User: What surface of the target does this binder cover? The target is a DUF523 domain-containing protein from Victivallis, and the binder is a 68-residue minibinder.

Target sequence: MSRPRFGISRCLLGECVRYDGRHKLDPYLRDQLGRLVEWVPVCPEVECGLSVPREPIRLVGEQLETVETRRDLTARMEEFCRRRAEELAELELAGFIFKSKSPSCGLSGVGIFDAAGNRVGEGRGCFAAAWLRRFPGFVVVEAEALREPGARRELERRIEELSK

Starting binder: GRALLEALGGRAEVAARKHEEMVRAVQSGGVTTEERYAFERHAYKLNKQQYRYERLKREVEAEERRRR

Here is the predicted structure of the unmutated complex.
Amino acid sequence: MSRPRFGISRCLLGECVRYDGRHKLDPYLRDQLGRLVEWVPVCPEVECGLSVPREPIRLVGEQLETVETRRDLTARMEEFCRRRAEELAELELAGFIFKSKSPSCGLSGVGIFDAAGNRVGEGRGCFAAAWLRRFPGFVVVEAEALREPGARRELERRIEELSK
Amino acid sequence: GRALLEALGGRAEVAARKHEEMVRAVQSGGVTTEERYAFERHAYKLNKQQYRYERLKREVEAEERRRR
């Protein structure tokens, strides 16, 4: 009996793929939810060719830029995200767990900055946006929301209901 | 072949229309918990149908190119 496959932001499983070489391991996701699903880890920043460690990136207007050197990574990231979403379609994923606040993976509340470096709004990470366009209606959750035990139980119910 | 591709395309089209109707219902905020579970199941099944269709389409098109 195969478990449903879920995409997940790779750093949440303990992989050191963040811009500073660290991770954001979430033991609930790795150890508990991981018994109910098969994980398909994704790190858009590394997979599109950025190194570890690397200069952090952020959203500036409608563009994705490196913070210090202001390199425009928008086209590179957007092309990767489109291609990656099509690749992931072949894995018959049931949903995705996104790293909160990430300029690539955040579902909401991702800071948008102006040219002077001031935070002027909030948006969605590039990969999360591409995922939602390709897979409307799938189970999607930000990892931060799962800090609440009730949210964990609800997600587990949503997963169980997929097989009915 | 081509006949199977057309049949799968038809099923995928019907499923996509149902999906659009359900997306609109969910966006309006008037769905029950059970309706949301059904919607999520449908989206999951739609992805499987779409993948089968796209895979078969590539295979049929590749076969037709080899014949030319």

Advisor: It covers a patch of loops and helices with a nonpolar middle, including target L93, A94, P136, F138 and L162. Charged target residues flank it: E90 and E92 on one side, and E154, R157, R158 and E161 on the other. The binder's second helix lies across this patch, while its first reaches target P136. All structures and binding effects here are computed predictions, not laboratory measurements.

User: Does the first trial, Y37N, tend to improve or spoil binding?

Advisor: It tends to spoil it, in the prediction. Binder Y37, on the second helix, hydrogen-bonds to target E154 and R157 and rests against R157, R158 and E161. Asparagine is probably too short to do the same, and the variant has no reliable placement.

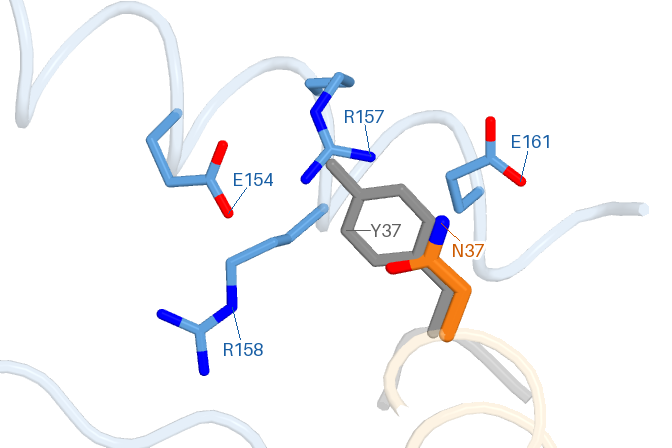
Y37N near target E154, R157, R158 and E161, with the old side chain gray, the new one orange and target residues blue. The close-ups each come from a single predicted structure, whose polar contacts are dashed; a bond that most other predictions lack is treated as absent in the text.

User: Assess whether Y44D damages binding.

Advisor: It does; predicted binding suffers. Binder Y44, midway along the second helix, covers target L93, A94 and L162. With aspartate the docking becomes uncertain, plausibly because burying a charge against nonpolar residues is costly.

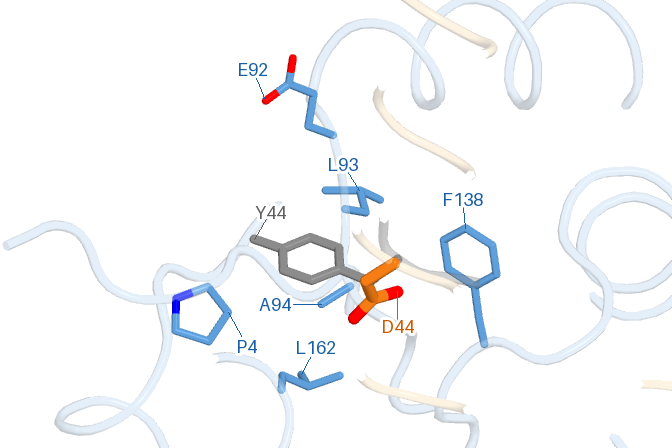
Y44D laid onto the earlier pose, near target L93, A94 and L162.

User: Does Y51W leave affinity intact?

Advisor: Yes, predicted affinity is about the same. Binder Y51, further along that helix, lies against target E90 and E92. Tryptophan keeps both contacts and adds a hydrogen bond to the E90 backbone, without evident benefit. The starting binder remains the working design.

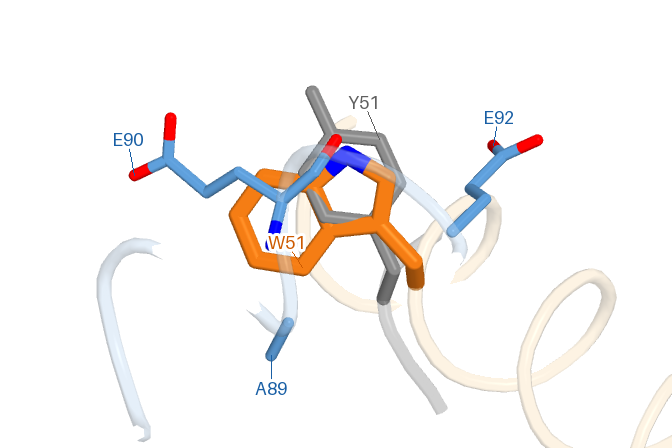
Y51W beside target A89, E90 and E92.

User: What is your verdict on F39A: a help, a hindrance, or neither?

Advisor: A help, as modelled. Binder F39, on the second helix, leans on target G137, which alanine only grazes. Binder V23 replaces H19 in packing against target P136, while binder A43 loses its contact with target G137 and binder R58 its salt bridge to target E90. Removing the ring may let the helices settle differently. F39A enters the working design.

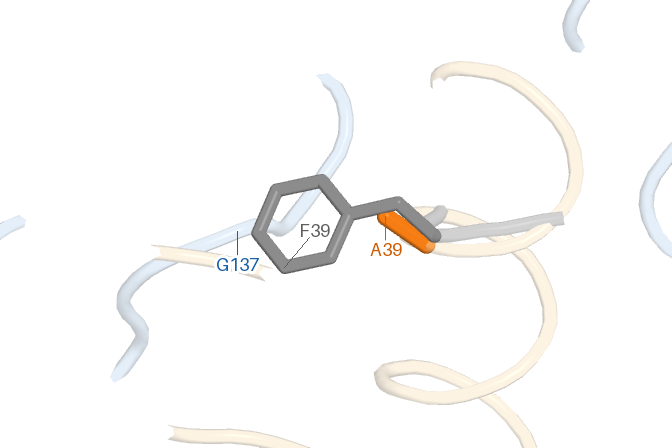
F39A beside target G137.

User: What is the expected binding outcome of E54R?

Advisor: Probably greatly diminished binding. Binder E54, on the second helix, has no lasting target contact, yet arginine leaves the binder without a dependable pose. The contacts don't explain this, though the charge reversal may matter.

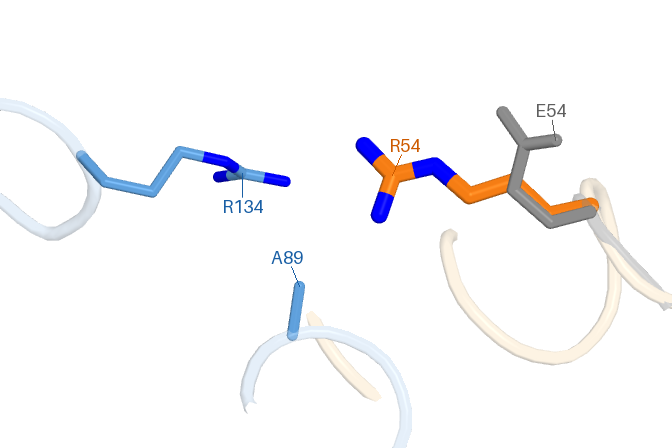
E54R laid onto the earlier pose, near target A89 and R134.

User: Is Y44M+Y51K an upgrade?

Advisor: No, a large predicted downgrade. In the working design, Y44 touches target P4, L93, A94 and L162, and Y51 touches target E90 and E92. With both rings replaced by flexible chains, no convincing complex emerges. This trial cannot apportion the blame.

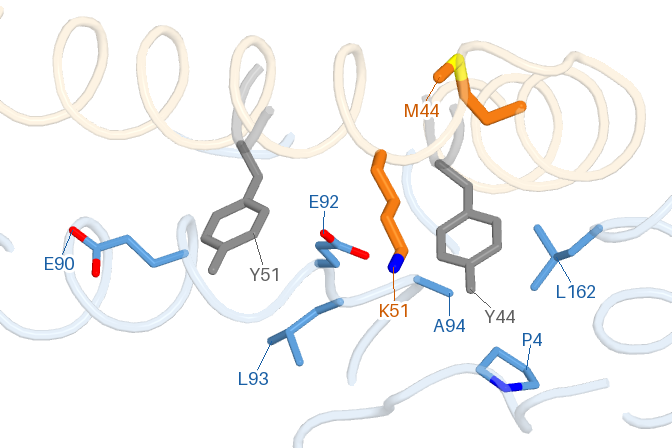
Y44M+Y51K laid onto the earlier pose, near target E90, E92, L93, A94 and L162.

User: Does Y37R tend to improve or spoil binding?

Advisor: It is predicted to spoil it badly. Binder Y37 hydrogen-bonds to target E154 and lies against R157, R158 and E161. Arginine has ample reach but brings positive charge toward two target arginines, which may be why the binder's placement becomes unreliable.

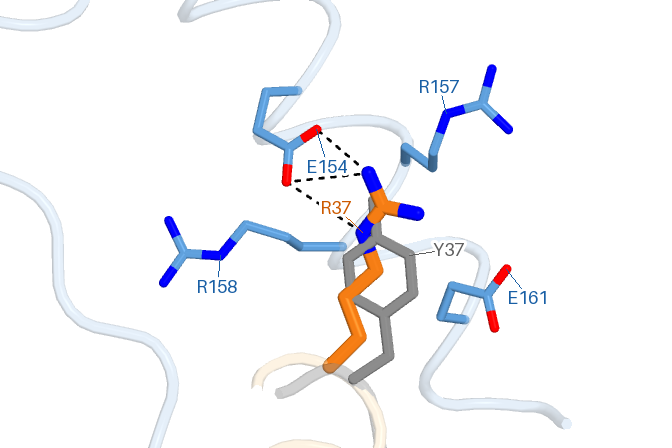
Y37R among target E154, R157, R158 and E161.

User: Assess whether H19Y damages binding.

Advisor: It does; modelled binding suffers. Binder H19, on the first helix, hydrogen-bonds to the backbone of target P136. Tyrosine keeps that bond and adds packing against the proline, so the contacts don't account for the decline.

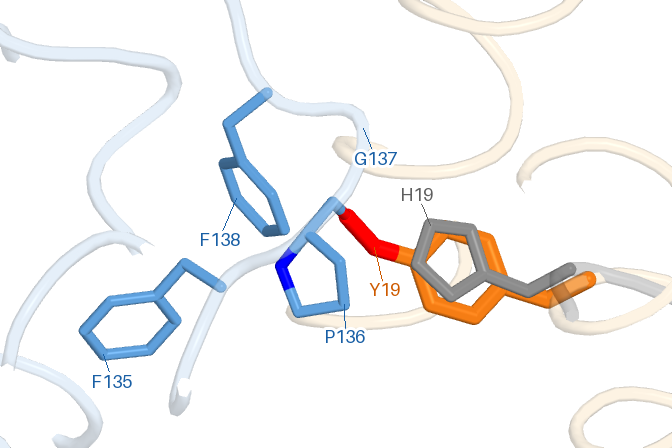
H19Y beside target F135, P136, G137 and F138.

User: Does R41I leave affinity intact?

Advisor: No, computed affinity drops sharply. Binder R41, on the second helix, forms a salt bridge with target E161, hydrogen-bonds to the backbones of E161 and K164, and rests against L162 and K164. Isoleucine yields no trustworthy pose. It cannot make those polar bonds, and its branching near the backbone may fit poorly.

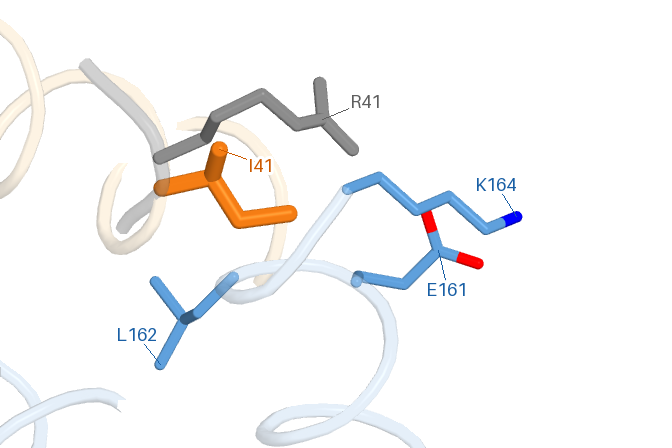
R41I beside target E161, L162 and K164.

User: Is Q49M a help, a hindrance, or neither?

Advisor: A help, by the prediction. Neither glutamine nor methionine at this second-helix position touches the target consistently, so the contacts offer no explanation. Methionine may support the helix itself. The working design now carries F39A+Q49M.

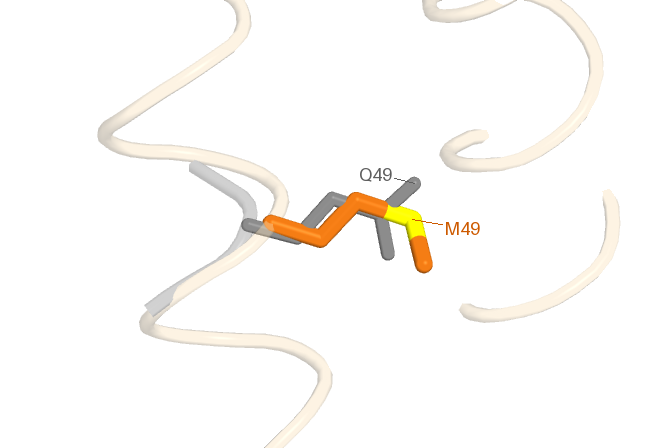
Q49M, with no target residue close enough to draw.

User: What is the expected outcome of E54R on this background?

Advisor: Probably much weaker binding again. Binder E54 still has no regular partner on the target, and the arginine variant again lacks a credible placement. Q49M does not make the charge reversal tolerable.

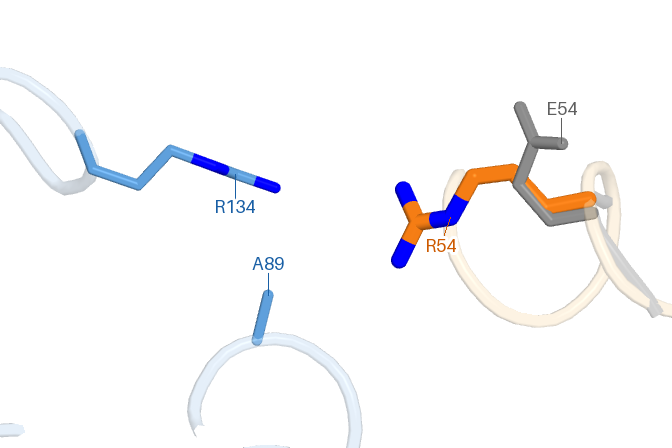
E54R overlaid on the earlier pose, beside target A89 and R134.

User: Is E34N+E40D an upgrade?

Advisor: No, a predicted downgrade. Both sit on the second helix. Binder N34 gives up a salt bridge to target R157, though it also removes a negative charge near E161. Binder D40 retains the glutamate's contact with target V139 and salt bridge to R158. Elsewhere, binder Y37 loses its hydrogen bond to target E154 and binder V23 leaves target P136, while binder H19 and R41 gain packing against target G137 and E161, respectively. Either shortened side chain could be responsible.

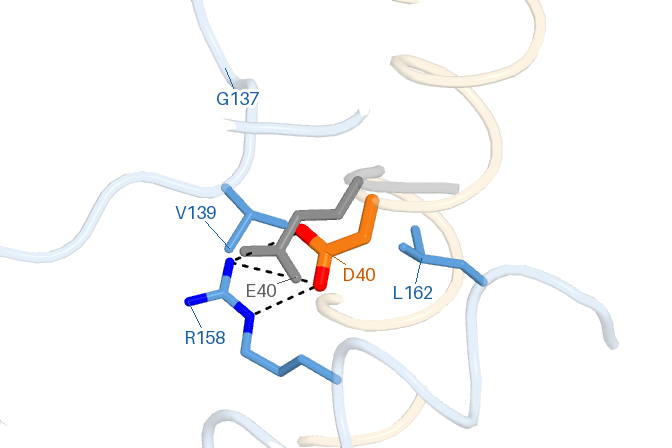
E40D near target G137, V139, R158 and L162.

User: Does R41L+Y51M tend to improve or spoil binding?

Advisor: It tends to improve it, as computed. Binder L41 stays against target L162 and K164 but loses arginine's bonds to E161. Binder M51 keeps target E90 and E92 and also reaches A89. Nearby, binder N47 gains a hydrogen bond to the target A89 backbone, and binder R55 a salt bridge to target E92. Both substitutions join the working design, though this trial alone credits neither.

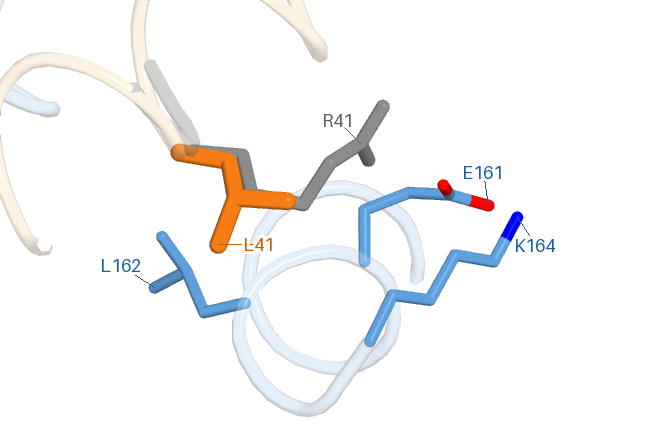
R41L beside target E161, L162 and K164.

User: Assess whether Y37D+K48Y damages binding.

Advisor: It does; predicted binding suffers severely. The binder adopts a different pose. Its Y37 lies against target E154, R157, R158 and E161, whereas D37 just brushes R157. Binder position 48, also on the second helix, moves from target E92 to A94 and L162. Either substitution could drive the rearrangement.

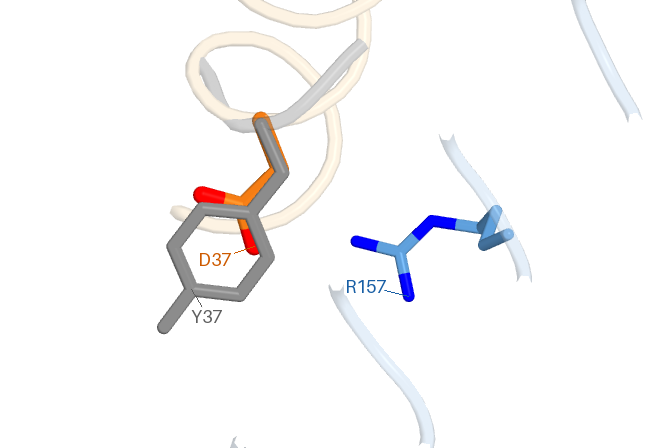
Y37D near target R157, with the old binder laid onto the new pose.

User: Does Y44D leave the current working design's affinity intact?

Advisor: No, predicted affinity drops steeply. Binder Y44 still covers target L93, A94 and L162, and aspartate again leaves the docking unresolved. The substitutions carried so far apparently cannot offset a charge in this nonpolar spot.

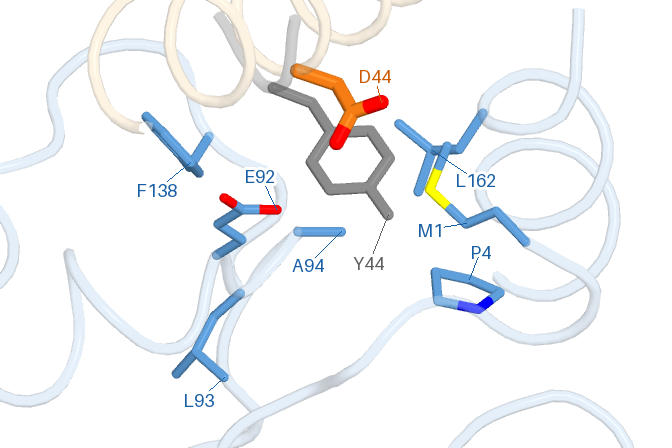
Y44D overlaid on the earlier pose, near target L93, A94, F138 and L162.

User: What is your verdict on L41E: a help, a hindrance, or neither?

Advisor: A major hindrance, as modelled. Glutamate keeps leucine's contact with target L162 but not K164, and binder Y37 loses its packing against target R157 and E161. Repulsion from target E161 is a plausible cause.

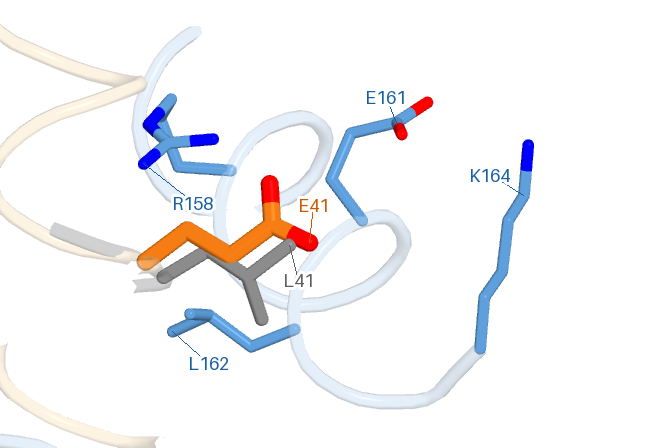
L41E near target R158, E161, L162 and K164.

User: What is the expected binding outcome of K48Y alone?

Advisor: Probably greatly diminished binding. Binder K48 lies against target E92, where a flexible, positive side chain seems well suited. A bulky, neutral tyrosine leaves no well-defined complex, so this substitution is unfavorable even without Y37D.

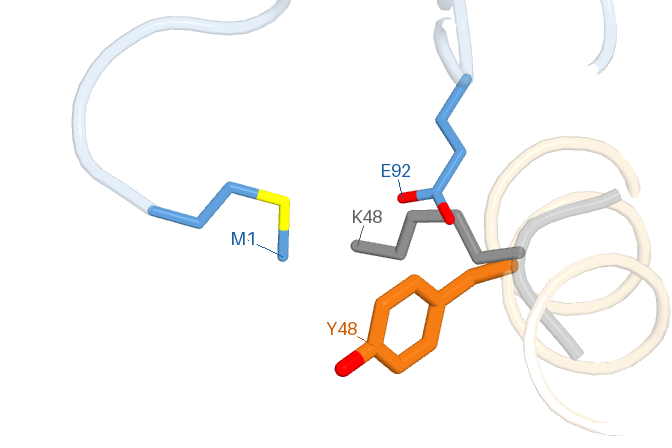
K48Y laid onto the earlier pose, near target M1 and E92.

User: Is M51Y an upgrade?

Advisor: No, a large computed downgrade. Binder M51 touches target A89, E90 and E92, while the restored tyrosine touches only E90. Binder R55 also loses its salt bridge to target E92, and binder Y37 its packing against target E154. This points to methionine as the useful half of R41L+Y51M, perhaps because it molds to the surface better than a rigid ring.

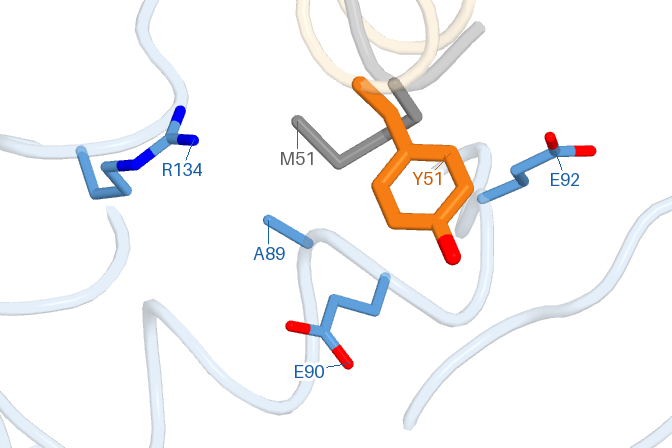
M51Y near target A89, E90, E92 and R134.

User: Does L41R tend to improve or spoil binding?

Advisor: It tends to improve predicted binding. Arginine keeps leucine's contacts with target L162 and K164 and recovers the salt bridge and backbone hydrogen bond with E161. Binder R58 also regains its salt bridge to target E90, although binder E34 comes near the like-charged target E161. Arginine seems to offer both a nonpolar stem and a complementary charge, and it returns to the working design.

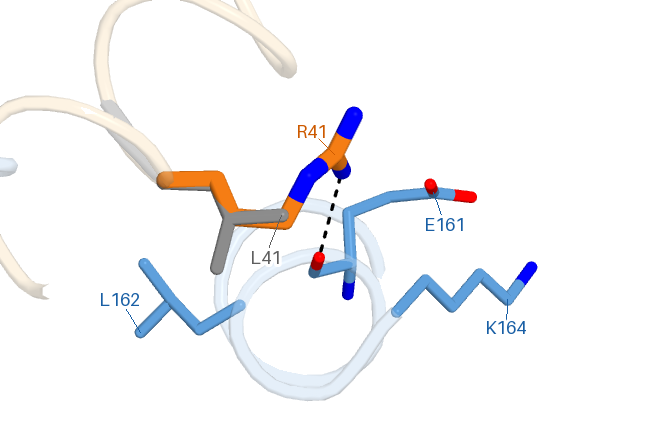
L41R beside target E161, L162 and K164.

User: Which design is best overall?

Advisor: The one carrying F39A+Q49M+Y51M. It is predicted to bind far better than the start, with a confidently modelled interface.

Final sequence: GRALLEALGGRAEVAARKHEEMVRAVQSGGVTTEERYAAERHAYKLNKMQMRYERLKREVEAEERRRR

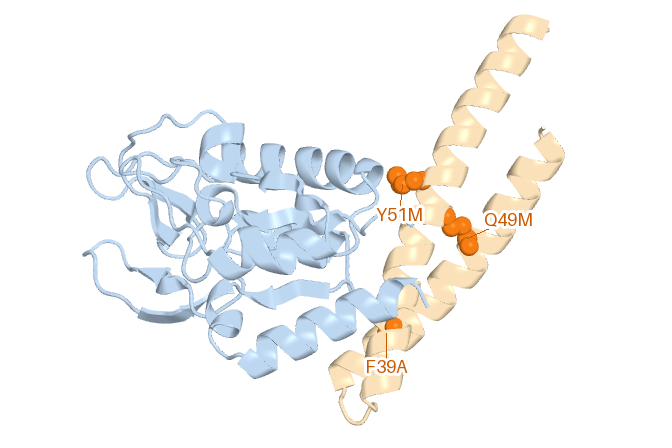
The whole final complex, with the target pale blue, the binder pale orange and the side chains that differ from the start as orange spheres.

User: What does this target want from a binder?

Advisor: The predictions favor a helix that covers the nonpolar middle and complements the charged edges. Binder Y44 supplies a ring over target L93, A94 and L162, and binder Y37 another along target R157, R158 and E161, with a hydrogen bond to E154. At binder position 41, arginine does best, pairing with target E161; leucine is workable alongside M51. Binder R36 and E40 add salt bridges to target E154 and R158.

At the acidic edge, the predictions favor methionine at binder position 51 and lysine at 48, with binder R55 and R58 pairing with target E92 and E90. They also prefer a small alanine at binder position 39, and methionine at 49 for reasons the contacts don't reveal.

On the binder, they argue against aspartate at 44, asparagine or arginine at 37, isoleucine or glutamate at 41, tyrosine at 19 or 48, the E34N+E40D pair, and arginine at 54, even though the glutamate there makes no lasting contact with the target.